A minibinder against a Spirochaetales glycerophosphodiester phosphodiesterase

The starting design was a 68-residue helical minibinder that lay with its first and third helices against a glycerophosphodiester phosphodiesterase from Spirochaetales. All structures and binding effects described here were computed, and experiments might show something different.

Target sequence: MKIIAHRGFSGVYPENTMLAFRKAIEIGADGIELDVHLSKDGQVMIIHDEALKRTTGLDGVVSDYTRAELEKISAGKTKNDEFGFTPIPSLEEYLAFMAEHKDKFTNIELKTAPVYYPEIEEKTLELVRKFDLEKNIIYSSFNWLSIERIQRLGTISETGLLFSGMKLYNQAHIIKALGINYFHPDFNDLTDEIVKSYLDNKVGLNVWTVNEIEDMKVCLSWNIDGLITNFPDRAISIAR

Starting binder sequence: MEFDLTSKPYQHFNKNFAAFLKELEERNVDVEDEEKVAKVIKPVLEDFPDEEEVDDVVEEFLEILQRR

Modelled complex:
Amino acid sequence: MKIIAHRGFSGVYPENTMLAFRKAIEIGADGIELDVHLSKDGQVMIIHDEALKRTTGLDGVVSDYTRAELEKISAGKTKNDEFGFTPIPSLEEYLAFMAEHKDKFTNIELKTAPVYYPEIEEKTLELVRKFDLEKNIIYSSFNWLSIERIQRLGTISETGLLFSGMKLYNQAHIIKALGINYFHPDFNDLTDEIVKSYLDNKVGLNVWTVNEIEDMKVCLSWNIDGLITNFPDRAISIAR
Amino acid sequence: MEFDLTSKPYQHFNKNFAAFLKELEERNVDVEDEEKVAKVIKPVLEDFPDEEEVDDVVEEFLEILQRR
């Protein structure tokens, strides 16, 4: 079971920041999950919400600001700015760092629902190829059109379909038919029967967001592919 | 293929993709049964104003499934 740091080591450090990513690698996570949007000037930026308010305290949305402006904004509000200046990263900065850690992988979530960013798939793939990291990437989205688009661009990276809000017992076949490698379900939508259905049909499972130790033990018993957690330290203590 | 996956009909289908998966689940539809898959897609798109574009989306989605 791979341990995937959700937005980096976000249980302790500010989510979707270089600090949280470095700390996840330092403690021995197998990979990092992160979220991308486009800036006003079409740059791929790492942040979860379209709105800046929750992580930065500023009004507006990512697409109102250029990359240069976003890189001057600290995203540490969820940790009460305890760690000082922790700016919104670009995907370019992140991939430059990960090019030195090619034993690790990244799950890039394309944030294209409900807001669709023209060319985000192309721009993300271009950056990943620039750093020779295609073999180290999983693309995921709630928007299956983003998955279809990035597959049509000819990436060798694997893909995952995100879903939440209901139990899906019988959908492994459609996910495979769409050429998708992984199902990324909400832990709360899983049962033993559902997990067995996907794994028996050779659809891998990357389960989110699993923060409680007892839920991590359940995921270990299921032999899922990846555990997406804010607390990779807890997951490492149990699985290793 | 040069089909525009960002077109309004596809955006409408994507907005309703969760409902499509729910209908496949509830009806126990086999993805290889193209006729049944088409019958699930069409109601999901019923609020889309152009019925010819609905048929185009259904045909393209079935072609995507066949390529895999």

The binder's Y10, F13, F17, F61 and I64 gathered around the target's W144, while L24, V31 and L65 covered a nonpolar stretch around the target's I174 and A177. Binder E25 hydrogen-bonded to target Q171 and the loop preceding it, and binder E60 and R68 formed salt bridges with target R152 and E148, respectively. Throughout, residues numbered above 100 belong to the target and the rest to the binder. Each design was made from, and compared with, the best one so far, called the template.

The first design combined Y10F, F17M and N28G and was computed to be highly unfavorable. Y10 had rested against the target's W144 and L145, and F17 against W144, whereas N28 only grazed N170. The variant could not be placed reliably on the target. Losing an aromatic ring beside W144 was a plausible cause, though the replacements were not separated. The starting design remained the template.

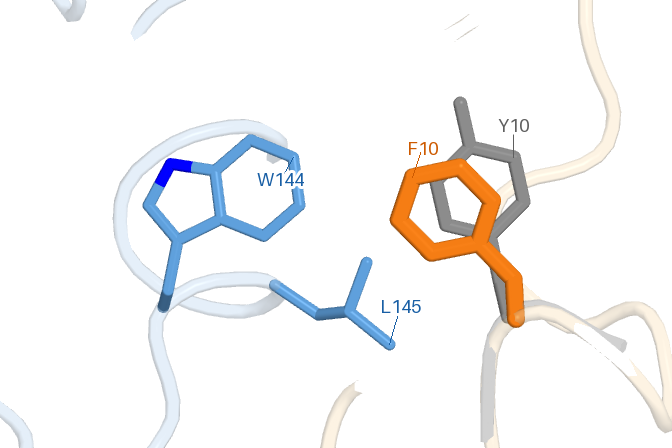
Y10F beside target W144 and L145, with the old side chain gray, the new one orange and target residues blue. Each close-up shows one of several predicted models, with close polar atoms joined by dashes; the description keeps to bonds found in a majority of the models.

The replacement T6Q was predicted to be neutral. In the binder's opening loop, threonine had brushed the target's R149, and glutamine instead brushed Y116 and P118. One marginal contact apparently served as well as another, and T6 was kept.

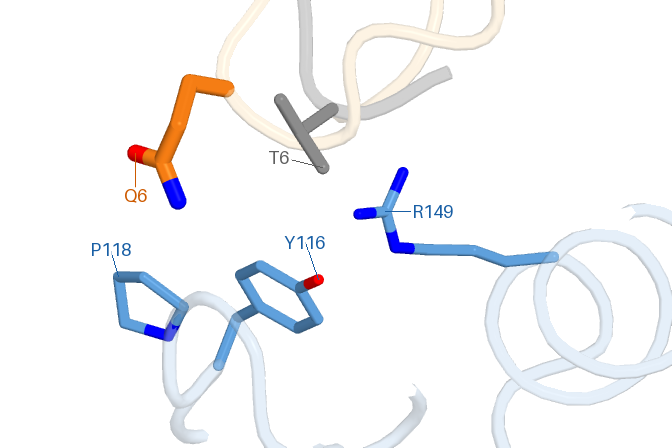
T6Q with target Y116, P118 and R149.

With E26K and R68K together, predicted binding was stronger. On helix 1, E26 had lacked a steady partner, whereas K26 lay against the target's M166, perhaps helped by lysine's longer aliphatic stem. At the binder's C terminus, K68 kept arginine's hydrogen bond to Q151 and its packing with A177 and L178, but gave up the E148 salt bridge, the G179 contact and the bond to the L178 backbone. Elsewhere, F17 reached L178 and K22 reached F163. Neither replacement could be credited alone, and both entered the template.

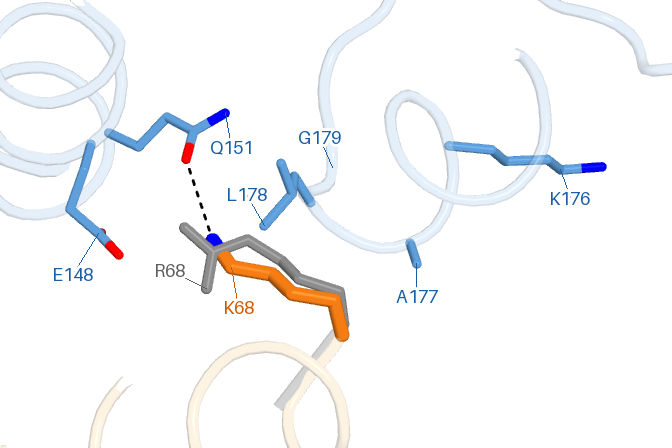
R68K with target E148, Q151, A177, L178 and G179.

A design carrying N14L and F20N was far inferior by the score. Both positions lay on helix 1, where N14 had touched the target's W144 and L145, and F20 had touched I174. No dependable binding mode emerged. Putting a small amide in place of a phenyl ring may have weakened nonpolar packing, and leucine offered no side-chain hydrogen bonds at position 14. Neither was retained.

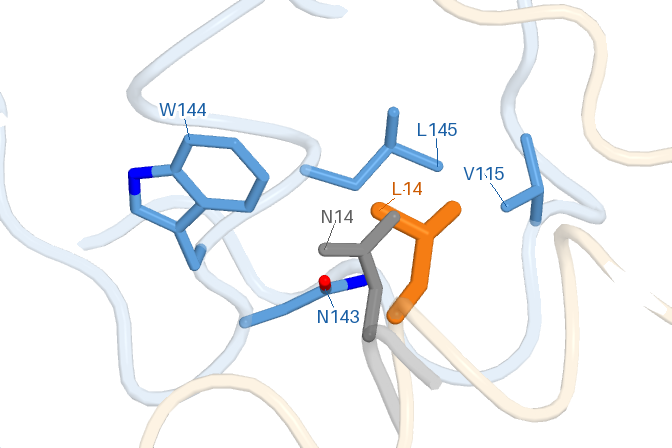
N14L laid onto the template's pose, with target V115, N143, W144 and L145.

The set K22F, I64L and K68H was expected to reduce affinity sharply. In the template, K22 contacted the target's F163 and M166, I64 on helix 3 met W144 and E148, and K68 hydrogen-bonded to Q151. Histidine is shorter than lysine and mostly uncharged, and leucine branches differently from isoleucine, so either might have spoiled the fit. The variant's position was too uncertain to tell, and it was set aside.

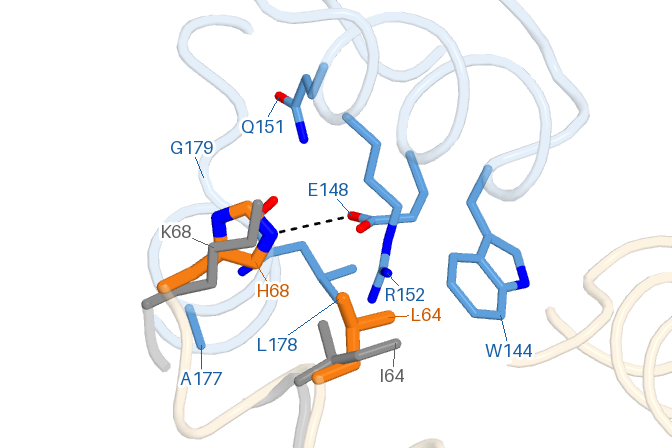
I64L and K68H with target W144, E148, Q151, A177 and L178.

Introducing L21P, E25Q and E60M was predicted to be strongly deleterious. L21 had nestled against the target's F163 and L168, E25 had bonded to Q171 and the backbone of Y169 and N170, and E60 had paired with R152. No convincing complex was obtained. Proline within helix 1 probably distorted it, while the other replacements removed carboxylates suited to their polar partners. The template stood.

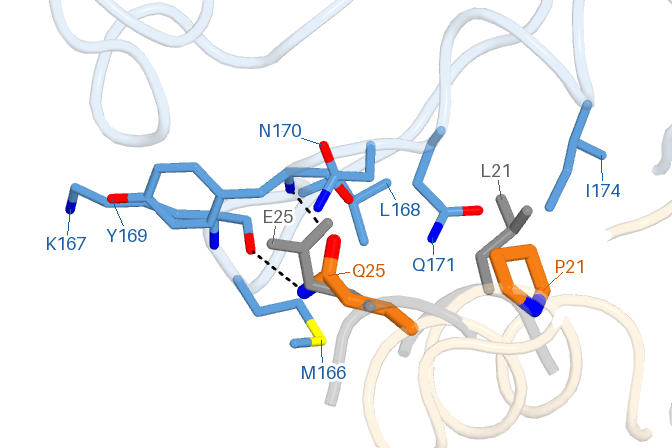
E25Q and L21P with target L168, Y169, N170, Q171 and I174.

For K15L with F17A, predicted binding was much weaker. K15 had leaned on the target's P114, and F17 had fitted among W144, L161 and L178. Alanine's methyl group would be unlikely to fill that space, although the lack of a trustworthy pose and the accompanying replacement left the cause open. The pair was dropped.

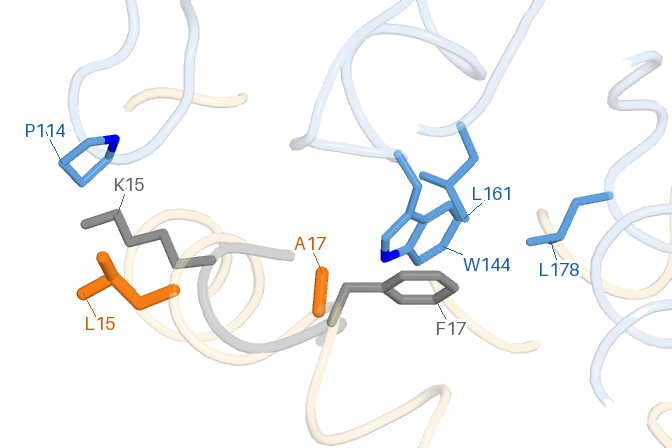
F17A and K15L with target P114, W144, L161 and L178.

The combination of N14Q, A18F and P43S was computed to be favorable. N14 had packed against the target's W144 and L145; Q14, one methylene longer, hydrogen-bonded to the backbone of F142 and W144 while lying against N143 and L145. F18 extended alanine's contact with F163 to include L161. Position 43, on helix 2, had no lasting target contact before or after.

Nearby, L21 gained contact with I174 and a backbone hydrogen bond to Q171, while F20 left I174 and both L21 and K22 left F163. The amide's longer reach and the added aromatic surface were likely contributors, but neither was tested alone. This design became the template.

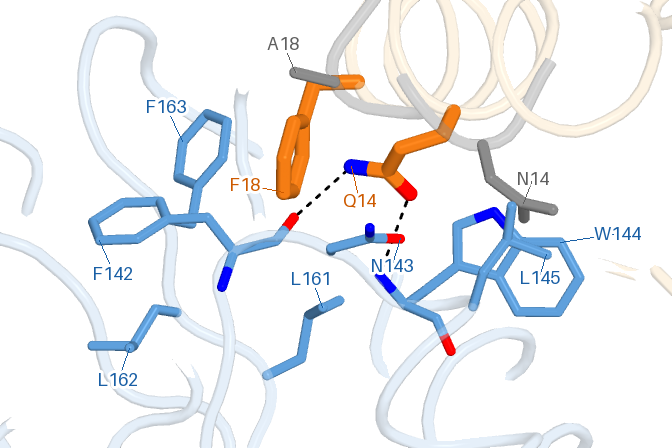
N14Q and A18F with target F142, N143, W144, L145, L161 and F163.

On its own, F17Q was expected to reduce affinity greatly. Phenylalanine's packing against the target's W144 and L178 gave way to hydrogen bonds with the backbone of F142 and W144, and Q14 lost its bonds to those same residues. The E60 salt bridge to R152 also disappeared, although R67 gained one to E148 and F18 reached M166. The new amide seemed merely to take over Q14's role at the cost of hydrophobic packing, and F17 stayed.

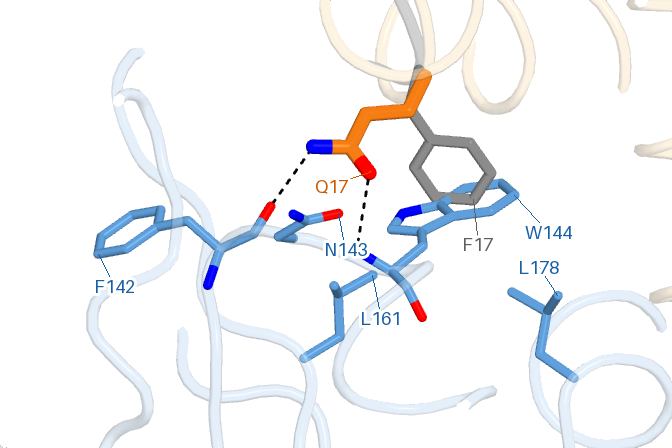
F17Q with target F142, N143, W144, L161 and L178.

Pairing Q11F with F13Y gave a design far inferior by the score. On helix 1, Q11 had only skimmed the target's L145, while F13 sat against W144. A hydroxyl in nonpolar surroundings or a bulky ring at position 11 could have interfered, but there was no reliable complex to show which. The template was unchanged.

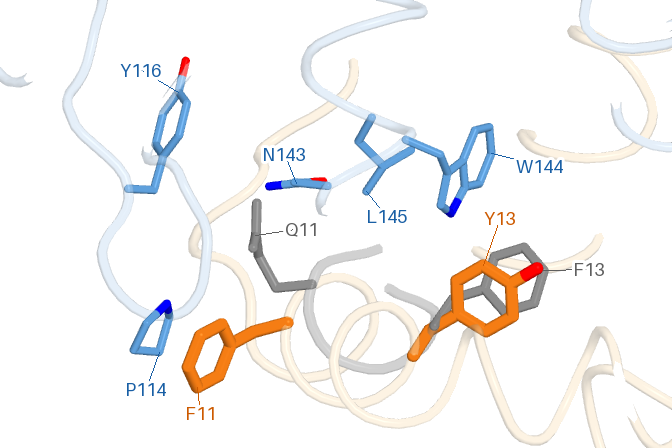
F13Y and Q11F with target P114, Y116, N143, W144 and L145.

The replacements F13M and L65M were predicted to be deleterious. M13 kept phenylalanine's contact with the target's W144, adding a backbone hydrogen bond to it and packing with L145. On helix 3, M65 met A177 and L178 as leucine had, and elsewhere F17 gained L161. These contacts did not explain the decline, though flexible methionines may cost more to hold in place. Neither was adopted.

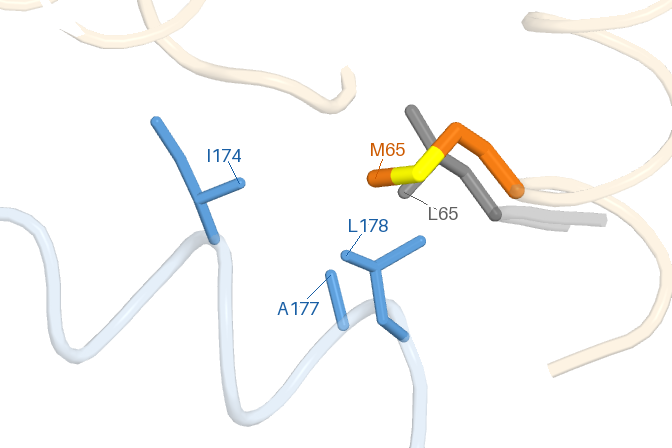
L65M with target I174, A177 and L178.

Predicted binding was far weaker with F3W, L21F and E60A. Both F3, in the opening loop, and E60 had engaged the target's R152, the former by packing and the latter by charge, while L21 adjoined Q171 and I174. Alanine could not keep the salt bridge, and the larger rings may have crowded their sites. The design had no well-defined placement and was discarded.

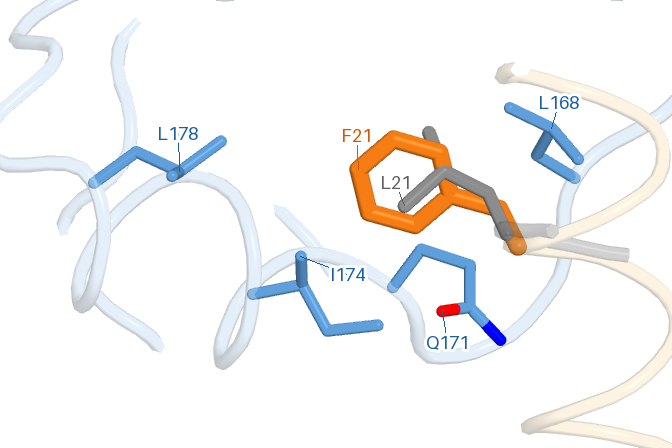
L21F with target L168, Q171, I174 and L178.

A design with F13L, L24A and F61N was computed to be very unfavorable. F13 had contacted the target's W144, L24 had contacted I174, and F61 had spanned W144, I174 and L178 from helix 3. Every replacement removed nonpolar surface facing this hydrophobic patch, which probably explained why no credible pose was found. None was carried forward.

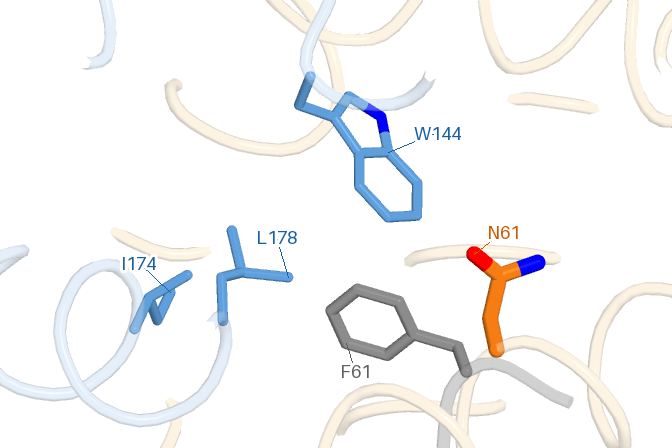
F61N with target W144, I174 and L178.

The single replacement I64V left predicted binding essentially unchanged. Valine, one carbon smaller, kept isoleucine's contact with the target's E148 but no longer reached W144. That particular contact therefore appeared dispensable, though the template retained I64.

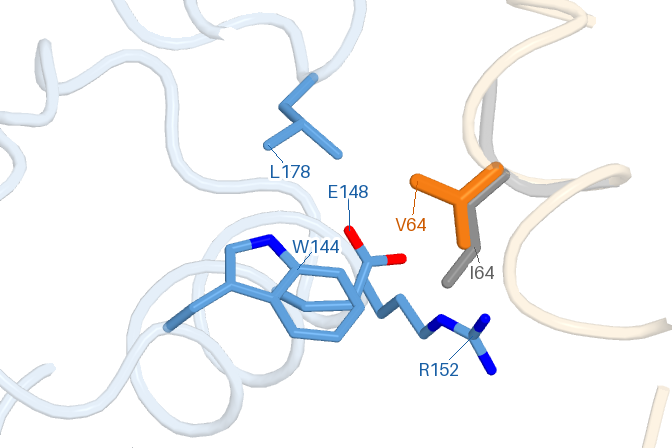
I64V with target W144, E148, R152 and L178.

In the opening loop, L5P was expected to enhance affinity. Leucine had lain against the target's L145 and R149; proline kept L145 and met Y116, while the binder's F3 picked up R149. A loop accommodates proline more readily than a helix does, and its ring may have steadied this segment against the target. P5 joined the template.

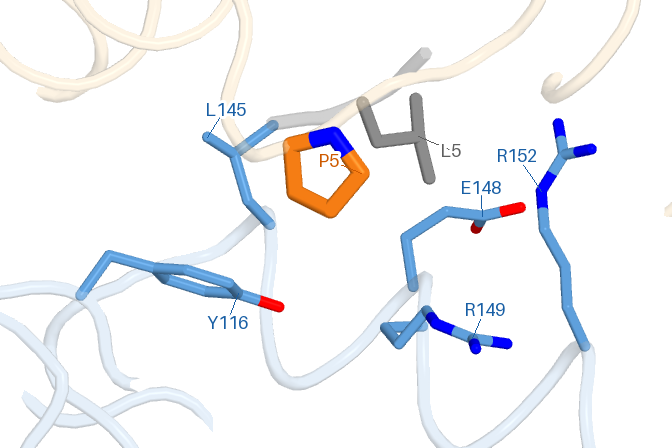
L5P with target Y116, L145, E148, R149 and R152.

Together, F3R, T6N and L65F were predicted to be severely deleterious. F3 had spread across the target's L145, E148, R149 and R152, T6 had touched Y116, and L65 had fitted against A177 and L178. Arginine at position 3 may have been repelled by the target's arginines, and phenylalanine may have been too large at 65. No reliable structure was available to confirm either idea, and the template was kept.

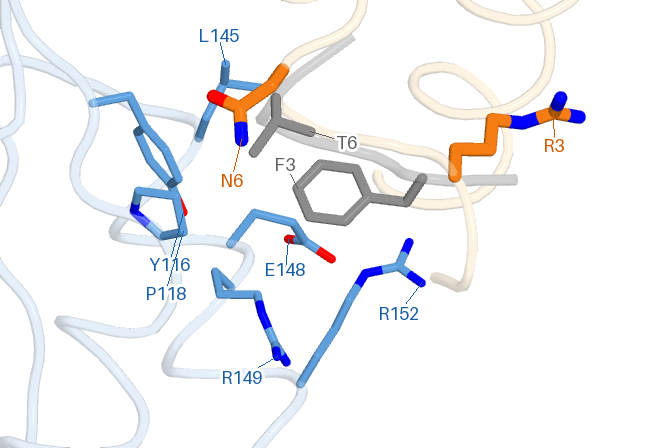
F3R and T6N laid onto the template's pose, with target Y116, L145, E148, R149 and R152.

The best design overall carried L5P, N14Q, A18F, E26K, P43S and R68K. It was far superior to the start by the score, and its interface was predicted with confidence. In that complex, K68 formed the salt bridge to the target's E148 that it had lacked when first introduced.

Final binder sequence: MEFDPTSKPYQHFQKNFFAFLKELEKRNVDVEDEEKVAKVIKSVLEDFPDEEEVDDVVEEFLEILQRK

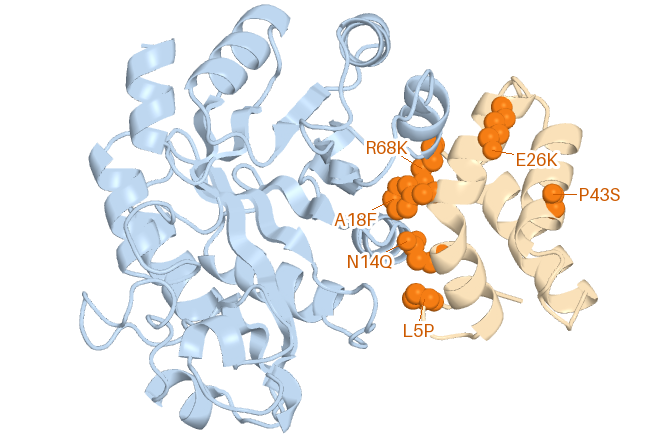
The whole final complex, with the target pale blue, the binder pale orange and side chains that differ from the start as orange spheres.

The predictions favored a binder that covered the target's W144, L145, I174 and L178 with nonpolar side chains. The evidence was clearest for phenylalanine at binder position 17; F13, L21, L24, F61 and L65 shared that surface but were changed only in combinations. The favored design also had a glutamine at 14 to reach the target backbone, an aromatic ring at 18 against L161 and F163, and proline at 5 beside Y116, with F3 lying over R149 and R152. Around the edge it kept acidic residues at 25 and 60, facing Q171 and R152, and a basic one at 68 near E148. Glutamine at 6 and valine at 64 were tolerated. The predictions disfavored a polar side chain at 17 and, less certainly, smaller residues over the hydrophobic patch, extra bulk at 21 or 65, proline within helix 1, and positive charge at 3.